Interviewer: An aspartate in a loop just past a strand marks this site on the bacterial ribonuclease P protein component. The target reads: MILRGKDNFTRIFSEARPVYGKQIDMRYIFFDDPAEGFKIAFIAGKKTGKAARRNRIKRLMREAYRLNRHNLEKSVAESGVGFHGALIARRSDTSYKTVEQDIIKLLDRAAKDPILAGAGQ

The starting nanobody, numbered sequentially, reads: DVQLVESGGGLVQPGGSLRLSCAASESSISKSINAWYRQGPGEQRELVAVINREGKPNYADSVKGRFTISRDNAKNMVYLLMSNLRPEDTAVYYCNRLDSRPWGQGTQVTVSS

Predicted structure:
């Protein structure tokens, strides 16, 4: 699912420091108010290819996220914070295996962010 | 919005120490998550240290073992004690509650011989 609308993206792209994978980048913001909820977007810009290719890479990212989301979502919930994030493909000509390897590493780094009390907290 | 005011920056030699202060103008910071950030020349603002609602600190890898964040709820103050400073710690340092706006002016820390 692509997160759309300026309000949902403005702070992620203006305030969040990117975390880089090989093919996928991640940006995220934590909120002191848990009512901000947990939201994540899957983004493939027009530079990554035509619509069919962009839809494919977004689908791969969503599936990789769905299968690997548990530690991050648990850490965020245990820390009592809101979380808005985006996974951003830099290219669309890659395998699911490569996408999943990136996603696993990116989600693990986010779950270990110092803001999350769950990491050794 | 709660305004947080940073102070305590300055010029220090490598290996030196500084304590930064963050003053809150409103009541209690004891139930919020407070953080220190920094922004070096030409760089994006990055998280340095955080203290959670229970008072447990956490740190970016680059500063672990050298920096200590603390909070004094009675004084409505958050502190960052920086030890064994390095030239790469040169930055404007900002204090904020998690997700708060606007950012303060920050306090400049310059580590140079």
């Amino acid at each position: 699912m692509i997160l759309r609308g300026k309000d949902n993206f403005t702070r992620i792209f203006s305030e969040a420091r990117p975390v880089y994978g090989k093919q996928i980048d991640m940006r995220y913001i934590f909120f002191d108010d848990p009512a901000e909820g947990f939201k994540i977007a899957f983004i493939a810009g027009k530079k990554t290819g035509k619509a069919a290719r962009r839809n494919r890479i977004k689908r791969l990212m969503r599936e990789a996220y769905r299968l690997n989301r548990h530690n991050l979502e648990k850490s965020v919930a245990e820390s009592g914070v809101g979380f808005h994030g985006a996974l951003i493909a830099r290219r669309s000509d890659t395998s699911y295996k490569t996408v999943e390897q990136d996603i696993i590493k990116l989600l693990d780094r986010a779950a270990k962010d110092p803001i999350l009390a769950g990491a050794g907290q | 919005d709660v305004q947080l005011v940073e102070s305590g920056g300055g010029l220090v030699q490598p290996g030196g120490s500084l304590r930064l202060s963050c003053a809150a103008s409103e009541s209690s910071i004891s139930k919020s998550i407070n953080a220190w950030y920094r922004q070096g020349p030409g760089e994006q603002r990055e998280l340095v240290a955080v203290i959670n609602r229970e008072g447990k600190p956490n740190y970016a890898d680059s500063v672990k073992g050298r920096f200590t964040i603390s909070r004094d709820n009675a004084k409505n103050m958050v502190y960052l004690l920086m030890s064994n400073l390095r030239p790469e710690d040169t930055a404007v340092y900002y204090c904020n509650r998690l997700d708060s706006r606007p950012w303060g002016q920050g306090t400049q820390v310059t580590v140079s011989s």

What kind of evidence do we have?

Designer: Every structure and binding effect here is computed, not measured. That aspartate is the target's D32, and each replacement is made in the nanobody.

Interviewer: Trial 1 pairs N52S with R53W in CDR2. What do the originals touch?

Designer: N52 grazes the target's A117, while R53 forms a salt bridge with D32 and hydrogen bonds to the backbone of D32, S79 and G80. The pair is expected to hurt badly. No reliable binding arrangement emerges. Losing arginine's charge is a plausible cause, though neither replacement is tested alone.

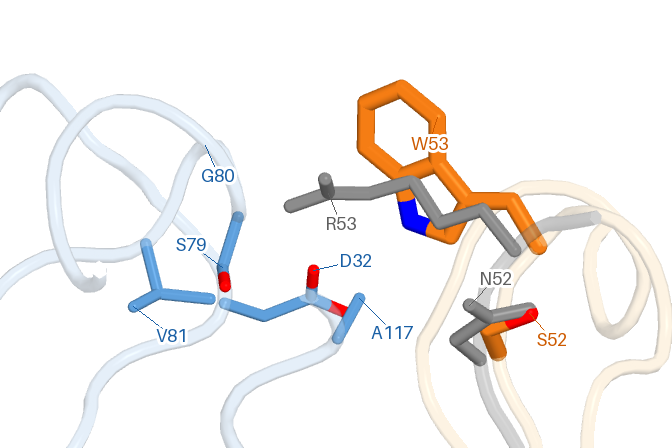
N52S and R53W overlaid on the earlier pose near D32, S79 and G80, with old side chains gray, new ones orange and target residues blue. Dashes in these pictures mark polar contacts in a single prediction; some don't hold up in repeat predictions, and the text doesn't count them.

Interviewer: What about L98Y in CDR3?

Designer: L98 nestles against the target's F30, F31, D32 and I115. Tyrosine is predicted to be strongly deleterious. The nanobody cannot be placed with confidence, perhaps because the ring is too bulky for this spot.

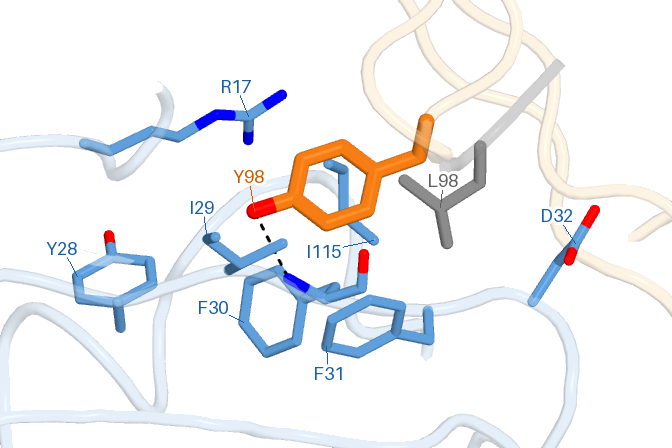
L98Y beside the target's F30, F31, D32 and I115.

Interviewer: And I33K in CDR1?

Designer: I33 rests against the target's D32 and makes a backbone hydrogen bond to it. Lysine is expected to hurt greatly. The complex becomes uncertain, so a nearby acid is apparently not reason enough to add a positive charge.

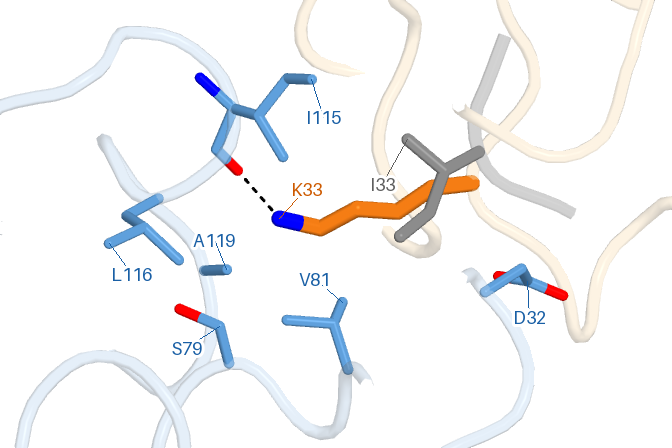
I33K near the target's D32, S79 and V81.

Interviewer: How does I33Y fare?

Designer: Replacing that same isoleucine against D32, tyrosine is predicted to be beneficial, and this becomes the current lead. It keeps the backbone bond, leans on the target's V81 and hydrogen bonds to the backbone of S79. A ring with a polar tip seems to suit both neighbors. The binder's D99 also gains a backbone-to-backbone bond with the target's F30.

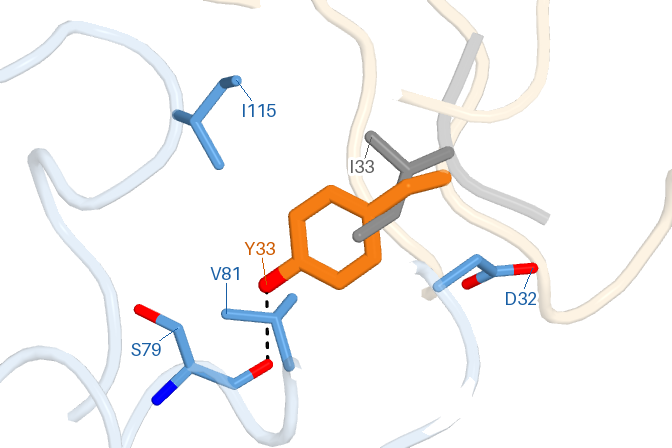
I33Y with the target's D32, S79 and V81.

Interviewer: With Y33 in place, what does D99L do?

Designer: In CDR3, D99 touches the target's I29 and hydrogen bonds with R11 and the F30 backbone. The replacement is expected to hurt considerably. Leucine touches R11, E15 and I29, but the hydrogen bonds vanish, and the binder's R101 leaves R11. Its bulk may push the loop away from the strand.

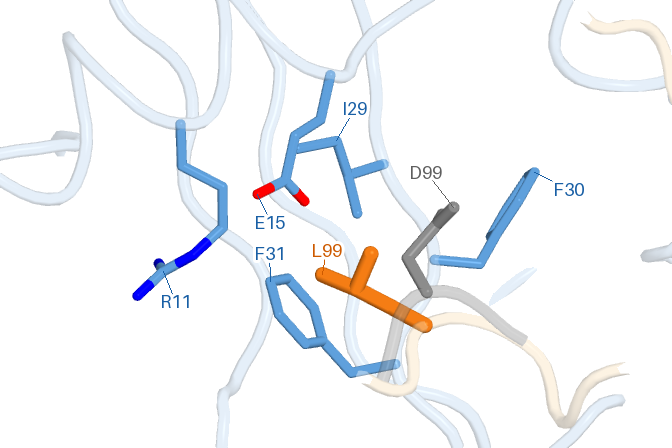
D99L among the target's R11, E15, I29 and F30.

Interviewer: Trial 6 is L98G. What happens?

Designer: In the current lead, L98 contacts the target's F30, F31, D32, V81 and I115. Glycine is predicted to be highly deleterious. No dependable arrangement is found, presumably because the hydrophobic filling is gone.

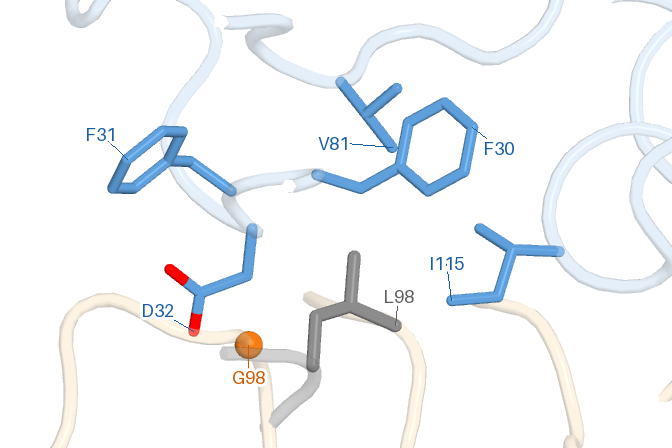
L98G facing the target's F30, F31, V81 and I115.

Interviewer: What about reversing a CDR3 charge with R101E?

Designer: R101 forms a salt bridge with the target's E15 while lying against the similarly charged R11. On this lead, glutamate is expected to hurt severely. The prediction settles on no trustworthy complex, and the mixed charges nearby offer no clear explanation.

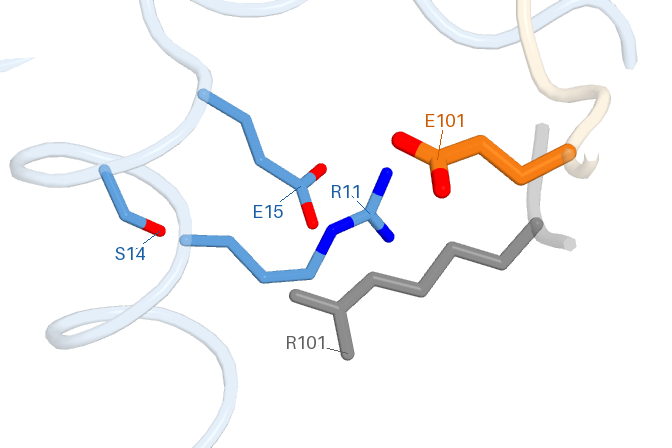
R101E near the target's R11, S14 and E15.

Interviewer: And N58R in CDR2?

Designer: N58 touches the target's P114 and hydrogen bonds to the backbone of P114 and A117. A strongly deleterious effect is predicted. Arginine lies along P114, A117 and Q121 without those bonds, and the binder's D99 loses its backbone pairing with F30. The long side chain may shift the whole nanobody.

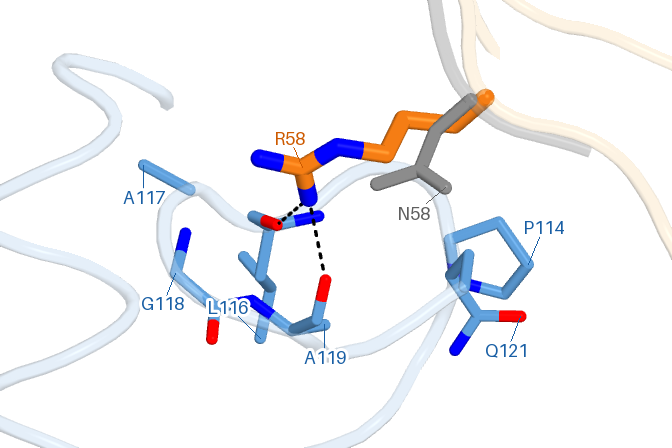
N58R alongside the target's P114, A117 and Q121.

Interviewer: What does D99G bring?

Designer: It removes the aspartate that touches the target's I29 and bonds with R11 and F30. This is expected to help, and it joins Y33 in the current lead. Glycine keeps the backbone bonds to R11 and F30, and the binder's L98 gains a backbone pairing with D32, although L98 lets go of V81 and the binder's V50 leaves P114. Without a side chain here, CDR3 can probably lie more snugly along the strand.

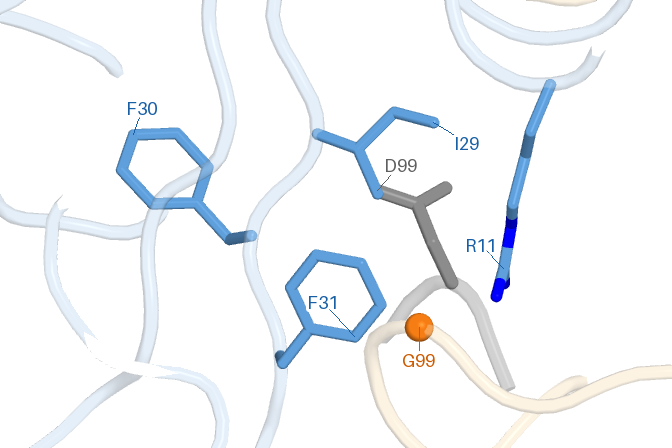
D99G beside the target's R11, I29 and F30.

Interviewer: Trial 10 is Y33E. How does it compare?

Designer: Y33 now touches the target's V81 and I115, besides bonding with D32 and S79. Glutamate is predicted to be very deleterious. The binding arrangement becomes unreliable. As with lysine, a charge probably suits these hydrophobic neighbors poorly, and D32 may repel this one.

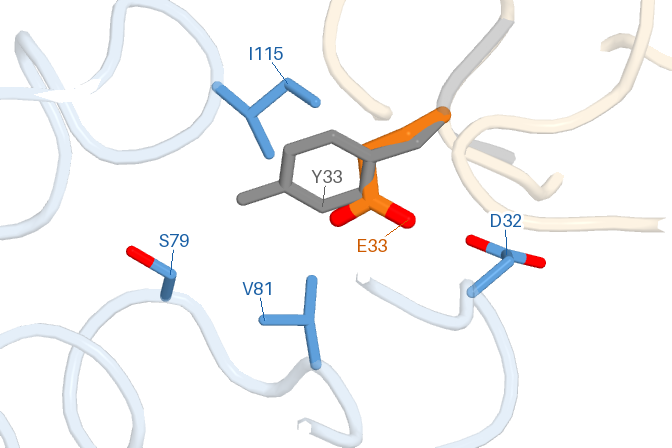
Y33E overlaid on the earlier pose near the target's D32, S79, V81 and I115.

Interviewer: And L98K?

Designer: L98 sits against the target's F30, F31, D32 and I115, pairing backbones with D32. Lysine is expected to hurt substantially. Again no convincing complex appears. Taken with tyrosine and glycine, this suggests a place for a medium-sized hydrophobic side chain.

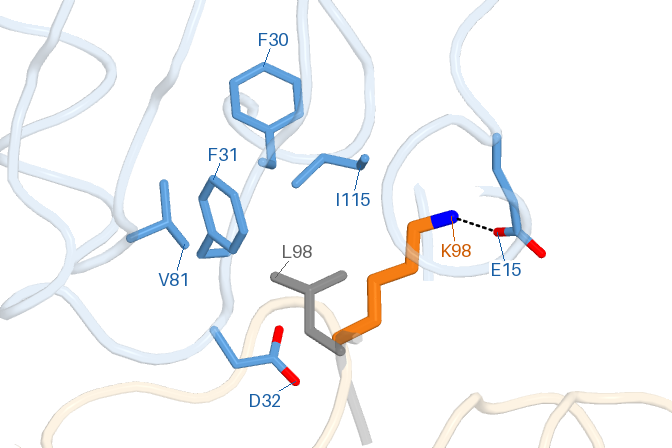
L98K near the target's F30, F31, D32 and I115.

Interviewer: What comes of combining N34I with N58G?

Designer: N34, in CDR1, has no lasting contact with the target, while N58 touches P114 and bonds to its backbone. Together they are predicted to be beneficial, and both enter the current lead. I34 also stays clear of the target, and G58 only brushes P114 and A117. The binder's S32 gains a hydrogen bond to the target's D32, while the binder's R97 loses a salt bridge to it and its E46 stops resting against R17. These contacts don't clearly explain the gain, and neither replacement can take sole credit.

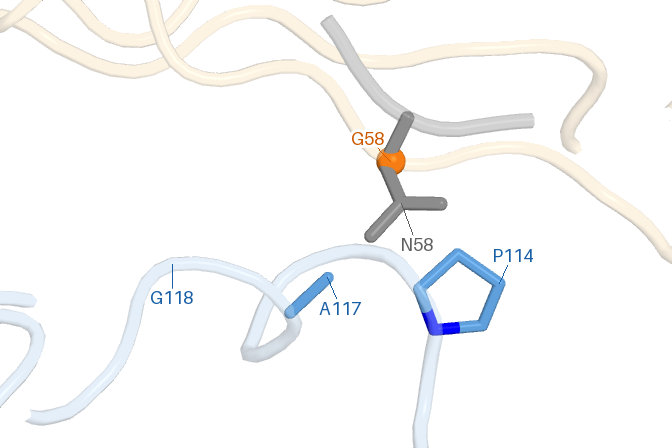
N58G next to the target's P114, A117 and G118.

Interviewer: How about R101H?

Designer: R101 still bridges to the target's E15 and lies against R11. Histidine is predicted to be neutral, so the current lead stands. It hydrogen bonds to E15, and escaping R11's repulsion may offset the lost salt bridge.

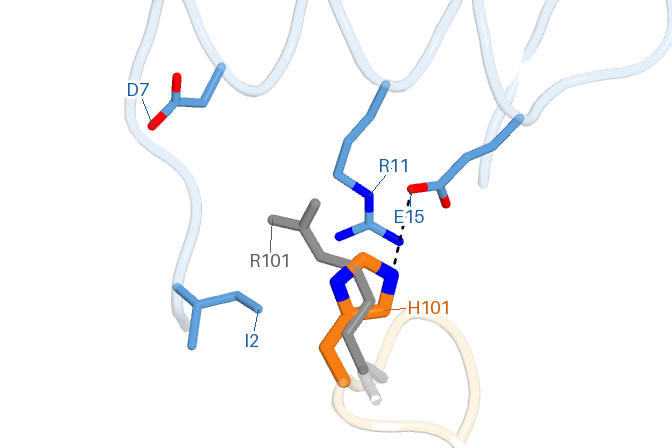
R101H with the target's R11 and E15.

Interviewer: And R53H?

Designer: R53 holds the target's D32 by a salt bridge and bonds to the backbone of D32 and G80. Here histidine is expected to hurt. It makes no persistent contact, probably lacking arginine's reach and dependable charge.

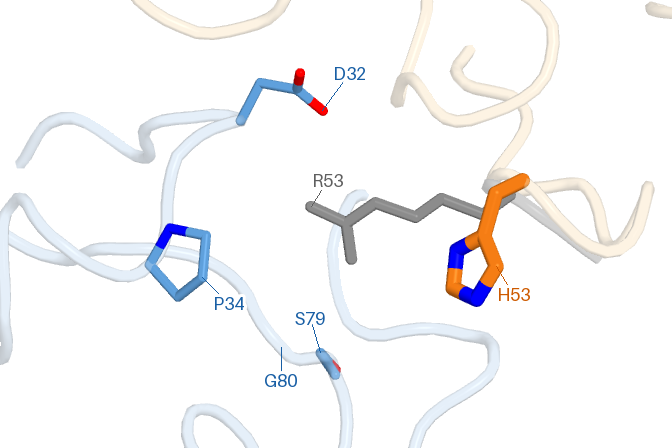
R53H near the target's D32, S79 and G80.

Interviewer: Trial 15 combines Y33V and R53S. What is the result?

Designer: Y33 bonds with the target's D32 and S79 and rests on S79 and V81, while R53 grips D32 and G80. The combination is predicted to be severely deleterious. V33 keeps the backbone bond and touches D32 and A119, but misses S79 and V81. S53 holds nothing steadily, and the binder's S32 loses its bond to D32. Both shorter side chains may contribute.

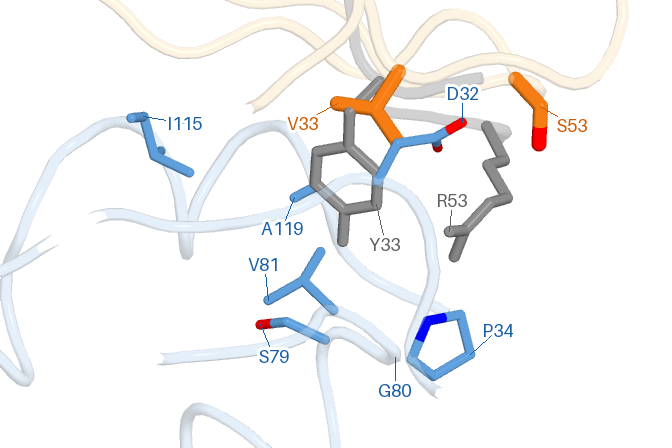
Y33V and R53S around the target's D32, S79, G80 and V81.

Interviewer: What does R101E do on the current lead?

Designer: The arginine has the same target partners, E15 and R11. This time glutamate is predicted to be neutral, and the lead is unchanged. E101 forms a salt bridge with R11 and sits near the like-charged E15, mirroring arginine's compromise. The replacements adopted since the earlier attempt may make the interface more tolerant, though that is an inference.

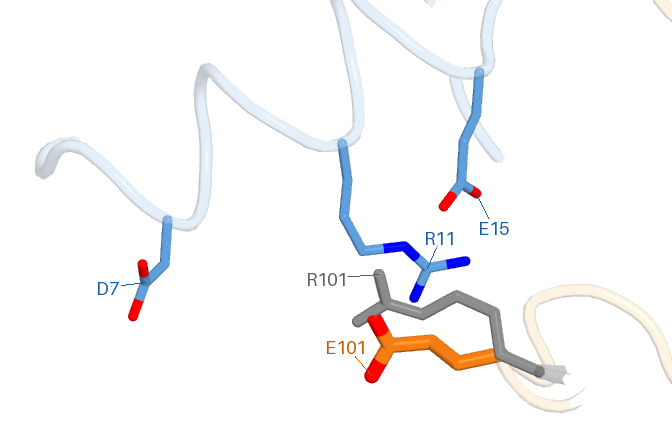
R101E with the target's D7, R11 and E15.

Interviewer: Which design is best overall?

Designer: The one carrying I33Y, N34I, N58G and D99G. It is predicted to be far better than the start, with a confidently modelled interface. It reads: DVQLVESGGGLVQPGGSLRLSCAASESSISKSYIAWYRQGPGEQRELVAVINREGKPGYADSVKGRFTISRDNAKNMVYLLMSNLRPEDTAVYYCNRLGSRPWGQGTQVTVSS

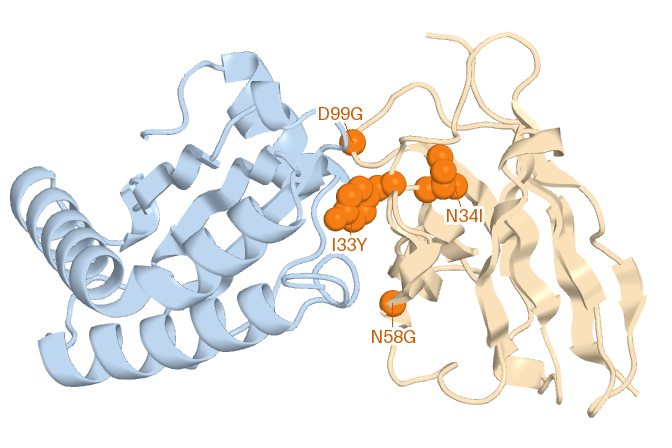
The final complex, target pale blue and binder pale orange, with side chains that differ from the start as orange spheres.

Interviewer: So what does this target want from a binder?

Designer: The predictions favor surrounding the target's D32 with the binder's R53, S32 and the backbones of positions 33 and 98. They favor tyrosine at 33 to reach the target's S79 and V81, leucine at 98 against F30, F31 and I115, and glycine at 99 for backbone bonds to F30 and R11. The binder's L47 and V50 cover the hydrophobic patch around I115, and its E46 pairs with R17, though none of these is varied. Glycine at 58 is favored together with isoleucine at 34, and position 101 accepts histidine or glutamate only as tested in the best design.

The predictions argue against a charge at 33, giving up arginine at 53, a long arginine at 58, leucine at 99, and a ring, a charge or a missing side chain at 98.